# Substitutions in a minibinder against an OsmC-like protein

The target is an OsmC-like protein from Bacillales.

Target sequence: MAHLKTVWNGSTKGNGTITGDKMDTPIAIPTVSGGSGDGANPTDLLAASAASCYAMTLIALTAARNLPVIGLVMTTEAVNSKDKGLKIIHYPEVSLPESATEEEIKFVERAFNTADMGCHIGNLLKRADAEIKIEGKISLE

Starting binder: DHVRPDMTAPEKIAILQRRIARLYRQVAVAREAGDDARIRRLFRRINAAHAHIDQVEFEDYLARNQ

Folding the sequences together gives this model.
Amino acid sequence: MAHLKTVWNGSTKGNGTITGDKMDTPIAIPTVSGGSGDGANPTDLLAASAASCYAMTLIALTAARNLPVIGLVMTTEAVNSKDKGLKIIHYPEVSLPESATEEEIKFVERAFNTADMGCHIGNLLKRADAEIKIEGKISLE
Amino acid sequence: DHVRPDMTAPEKIAILQRRIARLYRQVAVAREAGDDARIRRLFRRINAAHAHIDQVEFEDYLARNQ
């Protein structure tokens, strides 16, 4: 269950917060739209939702295979345009030990796309004509 | 394991968490077999189990806050 409170202070140049038991996020109207720019905008929050869902799905999949994942670092780019709609690109980088087997590496290479198939938030966005791409990378440490 | 109405919220959640873990292992097997249709069916079941956990938490919240 998500239970959130949104508070806004001032007019369009004002600032707000979204708070809940597990969330405390400043929000603002971007400067290009006449706001303060001192907080997340709706596209930032939507991208964060997609990114967290993708990352958690990928981690769950690697855990189910008992992969020796050292970590995951991921950047996400999102742009919303009137002509093309919403486009999101996830750049996940999974770190494995140098001792990782070829089979383990191959599984991660396939898991990048499998996690996209299983990402519930990503699939909701695709039903709204969003485009989602995955640019996965593996680092051996 | 089946979730029963007479179970406590922690008991229901534990069953659903084990089901999700089992379903993810089946996704891993289906990925290695190249079975995309089965992967999609398995993820629908995973998402339904997550939704069931959310319902259990919400019902428990309501019961504590009546």
């Amino acid at each position: 269950m998500a239970h959130l409170k949104t508070v806004w202070n001032g007019s369009t140049k004002g600032n707000g917060t979204i708070t809940g038991d597990k969330m405390d996020t400043p929000i603002a109207i971007p400067t290009v739209s006449g706001g303060s720019g001192d907080g997340a905008n709706p596209t930032d929050l939507l991208a964060a939702s997609a990114a967290s869902c993708y990352a958690m799905t990928l981690i769950a999949l690697t855990a189910a295979r008992n992969l020796p994942v050292i970590g995951l670092v991921m950047t996400t780019e999102a742009v919303n345009s009137k002509d093309k709609g919403l486009k999101i690109i996830h750049y996940p980088e999974v770190s494995l030990p140098e001792s990782a087997t070829e089979e383990e590496i191959k599984f991660v290479e396939r898991a990048f796309n499998t996690a996209d198939m299983g990402c519930h938030i990503g699939n909701l966005l695709k039903r709204a004509d969003a485009e989602i791409k995955i640019e996965g990378k593996i680092s051996l440490e | 394991d089946h979730v029963r109405p007479d179970m406590t919220a922690p008991e229901k959640i534990a069953i659903l968490q084990r089901r999700i873990a089992r379903l993810y292992r089946q996704v891993a097997v289906a990925r290695e077999a190249g079975d995309d249709a089965r992967i999609r069916r398995l993820f629908r079941r995973i998402n339904a189990a997550h939704a069931h956990i959310d319902q259990v938490e919400f019902e428990d919240y309501l019961a504590r806050n009546q």

All structures and binding outcomes here are computed predictions, not measurements.

## 1. Positions 24 and 43

The binder takes arginine in place of Tyr24 (helix 1), which touches target Ala60 and Leu61, and lysine in place of Phe43 (helix 2), which touches target Thr57 and Gly118. Compared with the starting binder, the pair produces much looser predicted binding. No reliable pose emerges. Charges probably suit these uncharged patches poorly, though either substitution could be responsible.

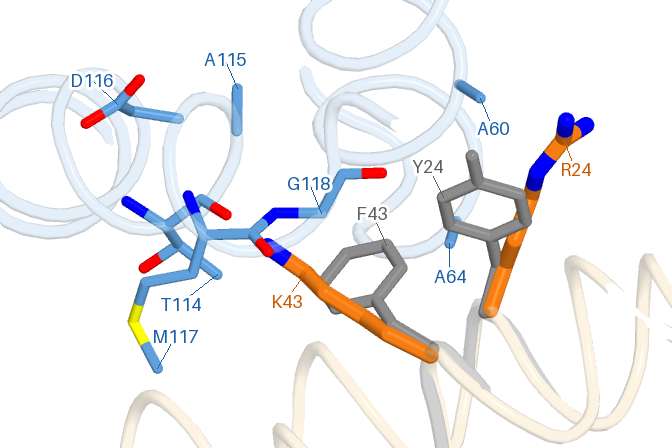
Arg24 and Lys43 overlaid on the earlier pose near target Ala60, Ala64 and Gly118, with old side chains gray, new ones orange and target residues blue. Only one of the repeated predictions is pictured each time, with dashes for its possible hydrogen bonds; the text goes by what most predictions agree on, which may be fewer bonds.

## 2. Position 39

Asparagine goes in place of binder Ile39, which rests on target Met117 from helix 2. The modelled binder holds the target less firmly than the running best. Its placement is uncertain, but a polar amide is probably a poorer partner for methionine than a branched hydrocarbon.

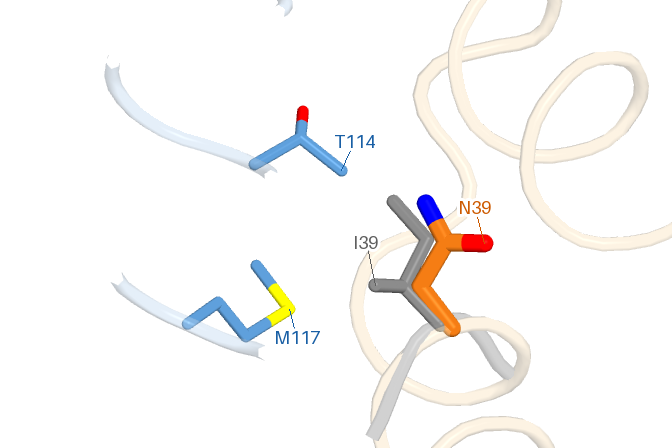
Asparagine in place of Ile39, beside target Thr114 and Met117.

## 3. Positions 31, 47 and 61

Tyrosine replaces binder Arg31 (helix 1), which touches target Arg110 and hydrogen-bonds to Thr114. In helix 2, histidine replaces Asn47, against target His120, and leucine replaces Tyr61, against target Met1. Predicted affinity stands below that of the running best. With no dependable pose, the three effects cannot be separated.

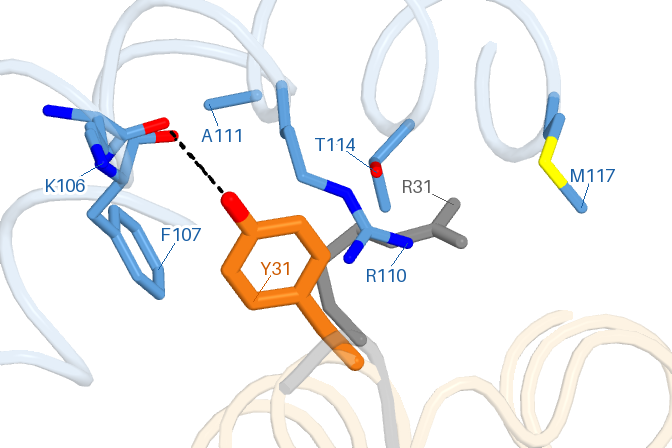
Tyrosine in place of Arg31, near target Phe107, Arg110 and Thr114.

## 4. Position 25

Tyrosine goes in place of binder Arg25, which contacts target Ala64 from helix 1. This variant is predicted to bind far less strongly. It has no settled pose, and arginine's modest contact does not explain so large a loss.

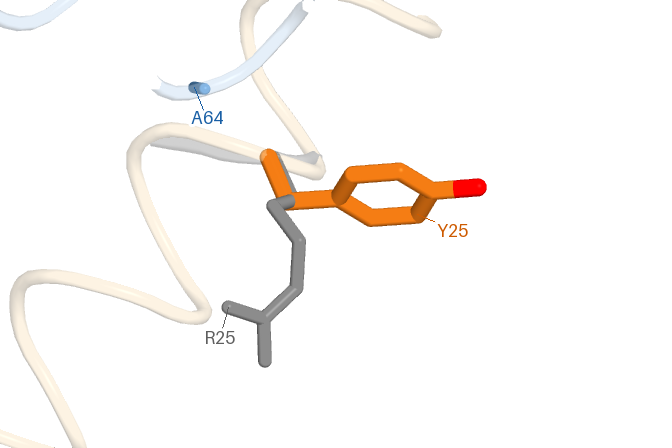
Tyrosine in place of Arg25, overlaid on the earlier pose beside target Ala64.

## 5. Position 40

Phenylalanine replaces binder Arg40, a helix 2 neighbour of target Met117. The computed strength of binding shrinks. Aromatic rings often pair well with methionine, but no trustworthy pose shows why this one fares worse.

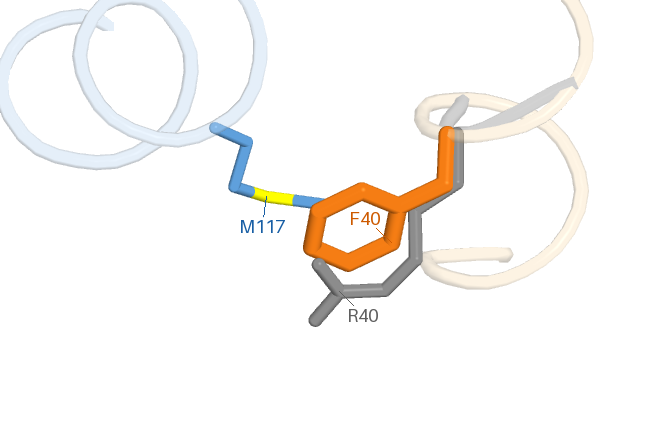
Phenylalanine in place of Arg40, overlaid on the earlier pose beside target Met117.

## 6. Positions 24, 28 and 58

Asparagine replaces binder Tyr24, over target Ala60 and Leu61; lysine replaces Ala28 (helix 1), against target Phe107; and leucine replaces Phe58 (helix 2), against target Met1. The binder is expected to bind much less tightly. Its position is unresolved. Losing the ring at 24 or crowding position 28 could each contribute.

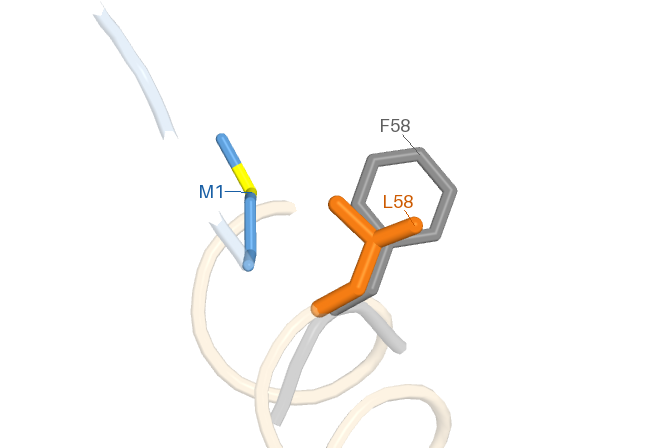
Leucine in place of Phe58, overlaid on the earlier pose beside target Met1.

## 7. Positions 25 and 36

The binder takes leucine in place of Arg25, beside target Ala64, and glutamine in place of Asp36 (helix 2), beside target Met117. The pair produces much looser predicted binding than the running best. No reliable pose results. As in design 4, Arg25 is removed, but here glutamine may share responsibility.

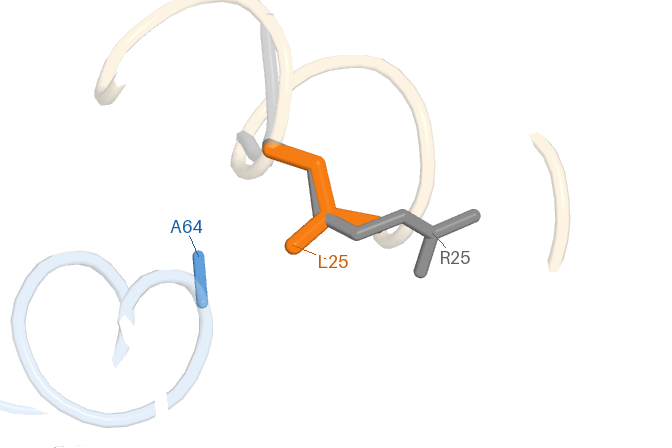
Leucine in place of Arg25, overlaid on the earlier pose beside target Ala64.

## 8. Positions 24, 36 and 57

Phenylalanine replaces binder Tyr24, on target Ala60 and Leu61; serine replaces Asp36, on target Met117; and isoleucine replaces Glu57 (helix 2), which grazes target Met1. The modelled binder holds the target far less firmly. Its placement is unclear. Tyrosine's hydroxyl may matter, but the accompanying substitutions leave that open.

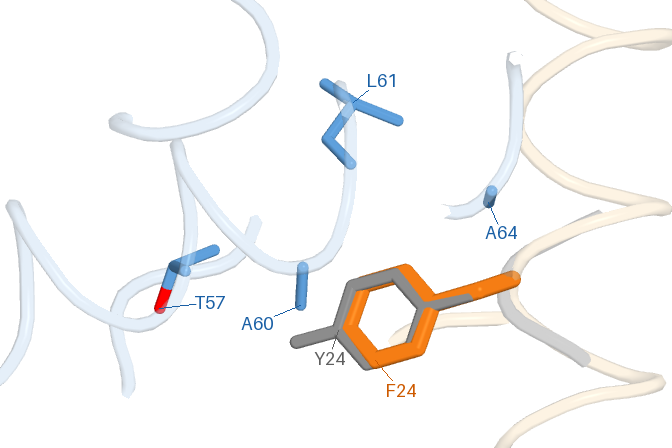
Phenylalanine in place of Tyr24, overlaid on the earlier pose near target Ala60 and Leu61.

## 9. Position 24

Glutamate alone goes in place of binder Tyr24, the ring covering target Ala60 and Leu61. Predicted affinity stands far below that of the running best. There is no dependable pose. A carboxylate is costly to bury against nonpolar residues, and the variants at 24 together suggest a preference for tyrosine itself.

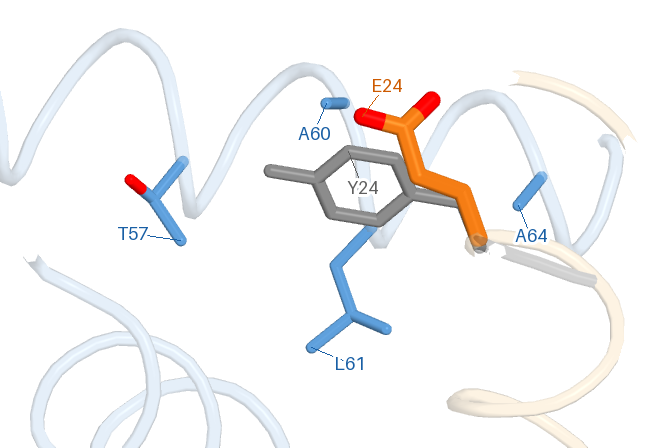
Glutamate in place of Tyr24, overlaid on the earlier pose near target Ala60 and Leu61.

## 10. Positions 28 and 47

Asparagine replaces binder Ala28, against target Phe107, and histidine replaces Asn47, against target His120. The variant is predicted to bind more strongly and becomes the running best.

Both new residues keep those contacts and add hydrogen bonds to the target backbone, Asn28 at Leu61 and His47 at Gly118. Binder Phe43 gains target Thr114, while Arg31 loses its packing there and Glu32 loses target Arg65 and Phe107. The new bonds may outweigh these losses, though neither substitution is tested alone.

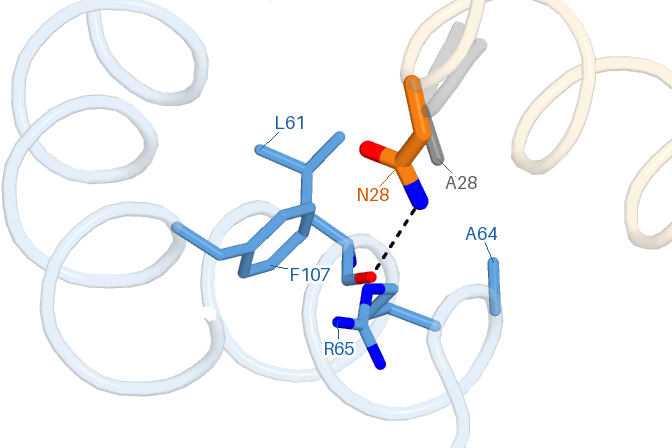
Asparagine in place of Ala28, among target Leu61, Ala64, Arg65 and Phe107.

## 11. Positions 31, 32 and 58

Asparagine replaces binder Arg31, which contacts target Arg110 and Thr114; aspartate replaces Glu32 (helix 1), now without a stable partner; and tyrosine replaces Phe58, against target Met1. The computed strength of binding grows, and all three are carried forward.

Asn31 hydrogen-bonds to target Thr114 and the Phe107 backbone, packing against both residues and Arg110. Asp32 forms a salt bridge with target Arg65, and Tyr58 stays on Met1. Binder Ile39 gains target Thr114 as Phe43 loses it. Shorter side chains and less positive charge near the target's arginines plausibly help, but individual contributions are unknown.

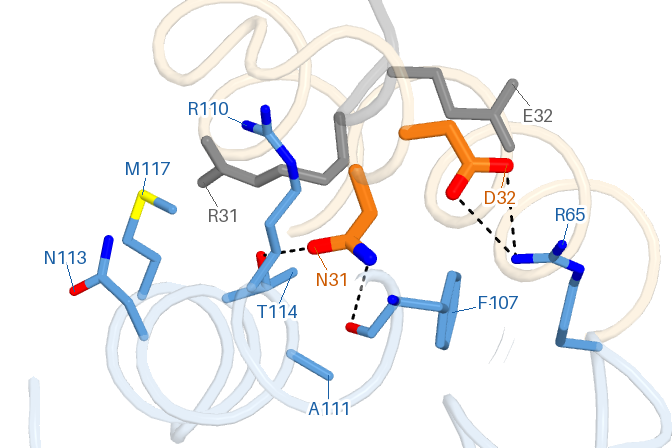
Asparagine in place of Arg31 and aspartate in place of Glu32, near target Arg65, Phe107, Arg110 and Thr114.

## 12. Position 28

Alanine returns in place of binder Asn28, which now hydrogen-bonds to the target's Ala64 backbone and touches Ala64, Arg65 and Phe107. The binder is expected to bind much more tightly and becomes the running best.

Ala28 keeps that packing without the hydrogen bond. Binder Asp32 gains target Phe107, and Phe43 regains Thr114. A methyl group probably lets the helix seat better, which also hints that His47 drove the gain in design 10.

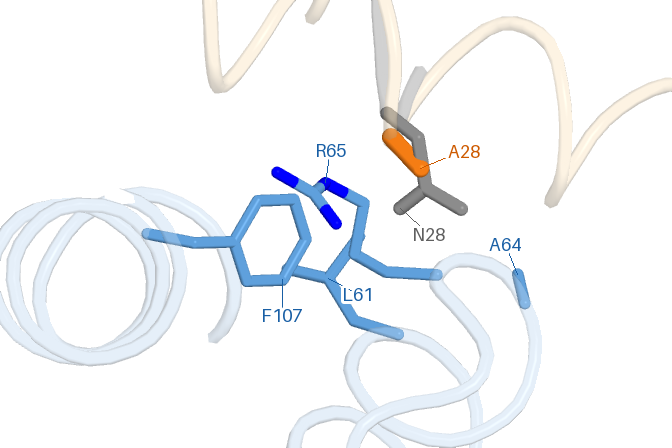
Alanine in place of Asn28, among target Leu61, Ala64, Arg65 and Phe107.

## 13. Positions 24 and 31

Arginine replaces binder Tyr24, on target Ala60 and Leu61, and lysine replaces Asn31, which hydrogen-bonds to target Phe107 and Thr114. The pair produces much looser predicted binding than the running best. No reliable pose remains. Arginine may again mismatch the nonpolar patch, and target Arg110 may repel the lysine.

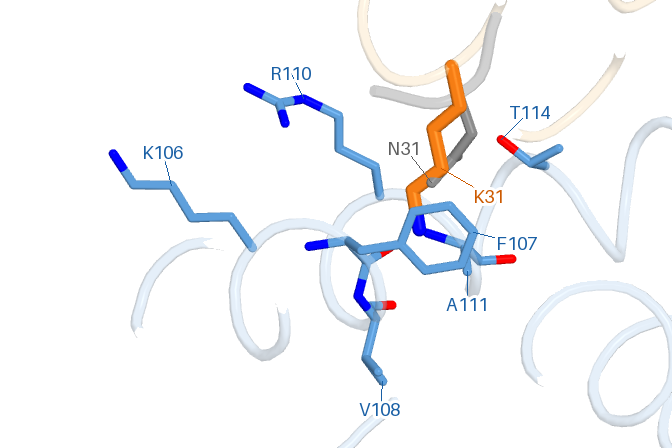
Lysine in place of Asn31, overlaid on the earlier pose near target Phe107, Arg110 and Thr114.

## 14. Positions 25, 31 and 36

Phenylalanine replaces binder Arg25, now only brushing target Ala64; methionine replaces Asn31, bonded to target Phe107 and Thr114; and tyrosine replaces Asp36, against target Met117. The modelled binder holds the target far less firmly.

Phe25 and Tyr36 keep the old contacts. Met31 packs against target Phe107, Arg110, Ala111 and Thr114 but makes neither hydrogen bond. Binder Ala28 loses target Ala64 and Arg65, while Asp32 leaves Phe107 and gains a salt bridge with Arg110. The extra packing apparently cannot offset these losses.

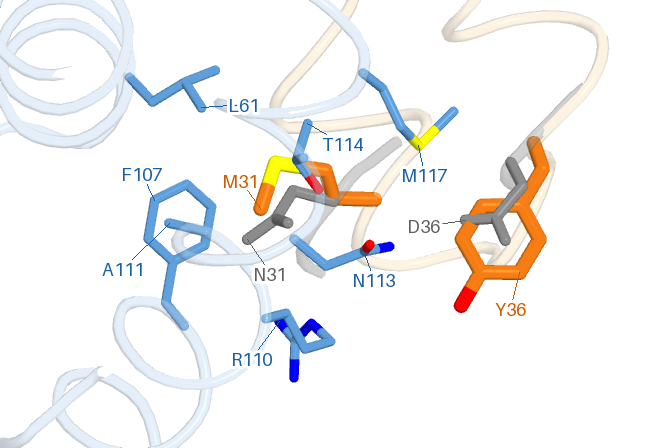
Methionine in place of Asn31 and tyrosine in place of Asp36, near target Phe107, Thr114 and Met117.

## 15. Positions 39, 47 and 61

Histidine replaces binder Ile39, on target Thr114 and Met117; asparagine replaces His47, on target Gly118 and His120; and isoleucine replaces Tyr61, on target Met1. Predicted affinity stands far below that of the running best.

His39 adds a hydrogen bond to Thr114, but Asn47 loses the bond to Gly118, and both it and Ile61 scarcely reach the target. Binder Arg40 loses target Met117, and Glu57 loses a hydrogen bond to the Met1 backbone. Weaker contact along helix 2 probably accounts for the decline.

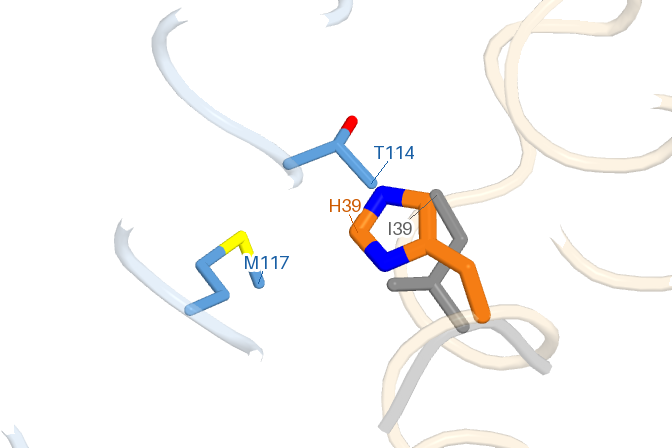
Histidine in place of Ile39, beside target Thr114 and Met117.

## 16. Positions 28, 31 and 36

Leucine replaces binder Ala28, against target Ala64, Arg65 and Phe107; aspartate replaces Asn31, bonded to target Phe107 and Thr114; and asparagine replaces Asp36, against target Met117. This variant is predicted to bind far less strongly.

Asp31 forms salt bridges with target Arg65 and Arg110 and keeps the Thr114 bond, but both it and Leu28 lose Phe107. Asn36 stays on Met117. Binder Val27 loses target Leu61, and Ile39 loses Thr114. Leucine's bulk may displace the helix, and the added salt bridges do not appear to compensate.

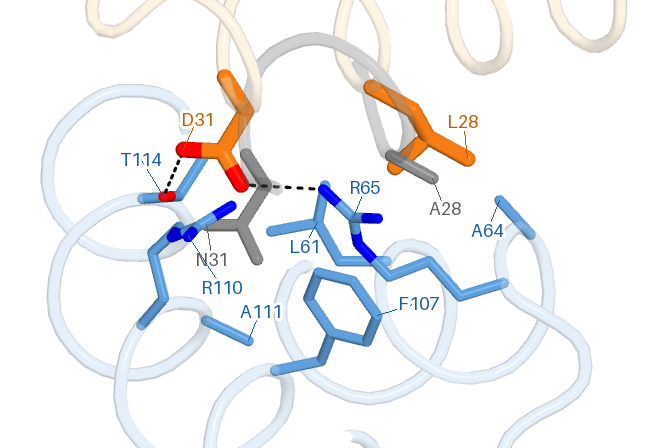
Aspartate in place of Asn31 and leucine in place of Ala28, near target Arg65, Phe107 and Arg110.

## What the predictions favor

Design 12 is the best overall, with a confidently modelled interface and much stronger predicted binding than the start. It carries Asn31, Asp32, His47 and Tyr58.

Final binder: DHVRPDMTAPEKIAILQRRIARLYRQVAVANDAGDDARIRRLFRRIHAAHAHIDQVEYEDYLARNQ

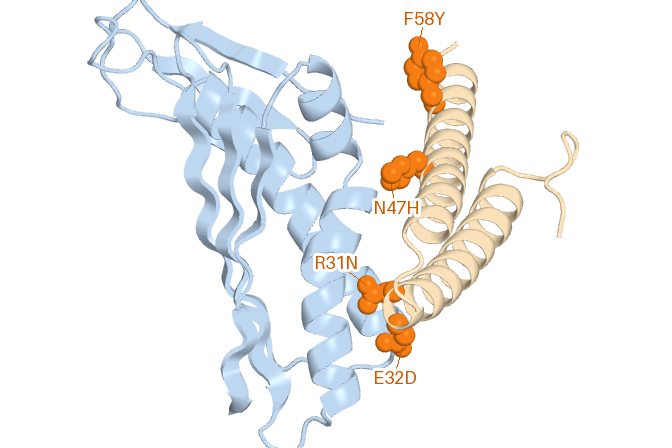
The final complex, with the target pale blue, the binder pale orange and side chains that differ from the start as orange spheres.

On binder helix 1, the predictions favor Tyr24 and nonpolar Val27 over the target's Ala60–Leu61 patch, and a small alanine at 28 against Ala64, Arg65 and Phe107. Short polar residues follow: neutral Asn31 hydrogen-bonds to target Thr114 and the Phe107 backbone, and acidic Asp32 pairs with target Arg65. Arg25 is best retained, for reasons its contacts do not reveal.

On helix 2, they favor nonpolar Ile39 flanked by Asp36 and Arg40 at target Met117, and Phe43 over target Thr57, Thr114 and Gly118. His47 reaches the target's Gly118 backbone and His120, while Glu57, Tyr58 and Tyr61 meet target Met1. Many of these preferences rest on combined substitutions and remain tentative.

The predictions argue against replacing Tyr24 or Arg25, enlarging Ala28, making position 39 polar or placing phenylalanine at 40. They also discourage adding hydrogen bonds or salt bridges at the expense of close packing.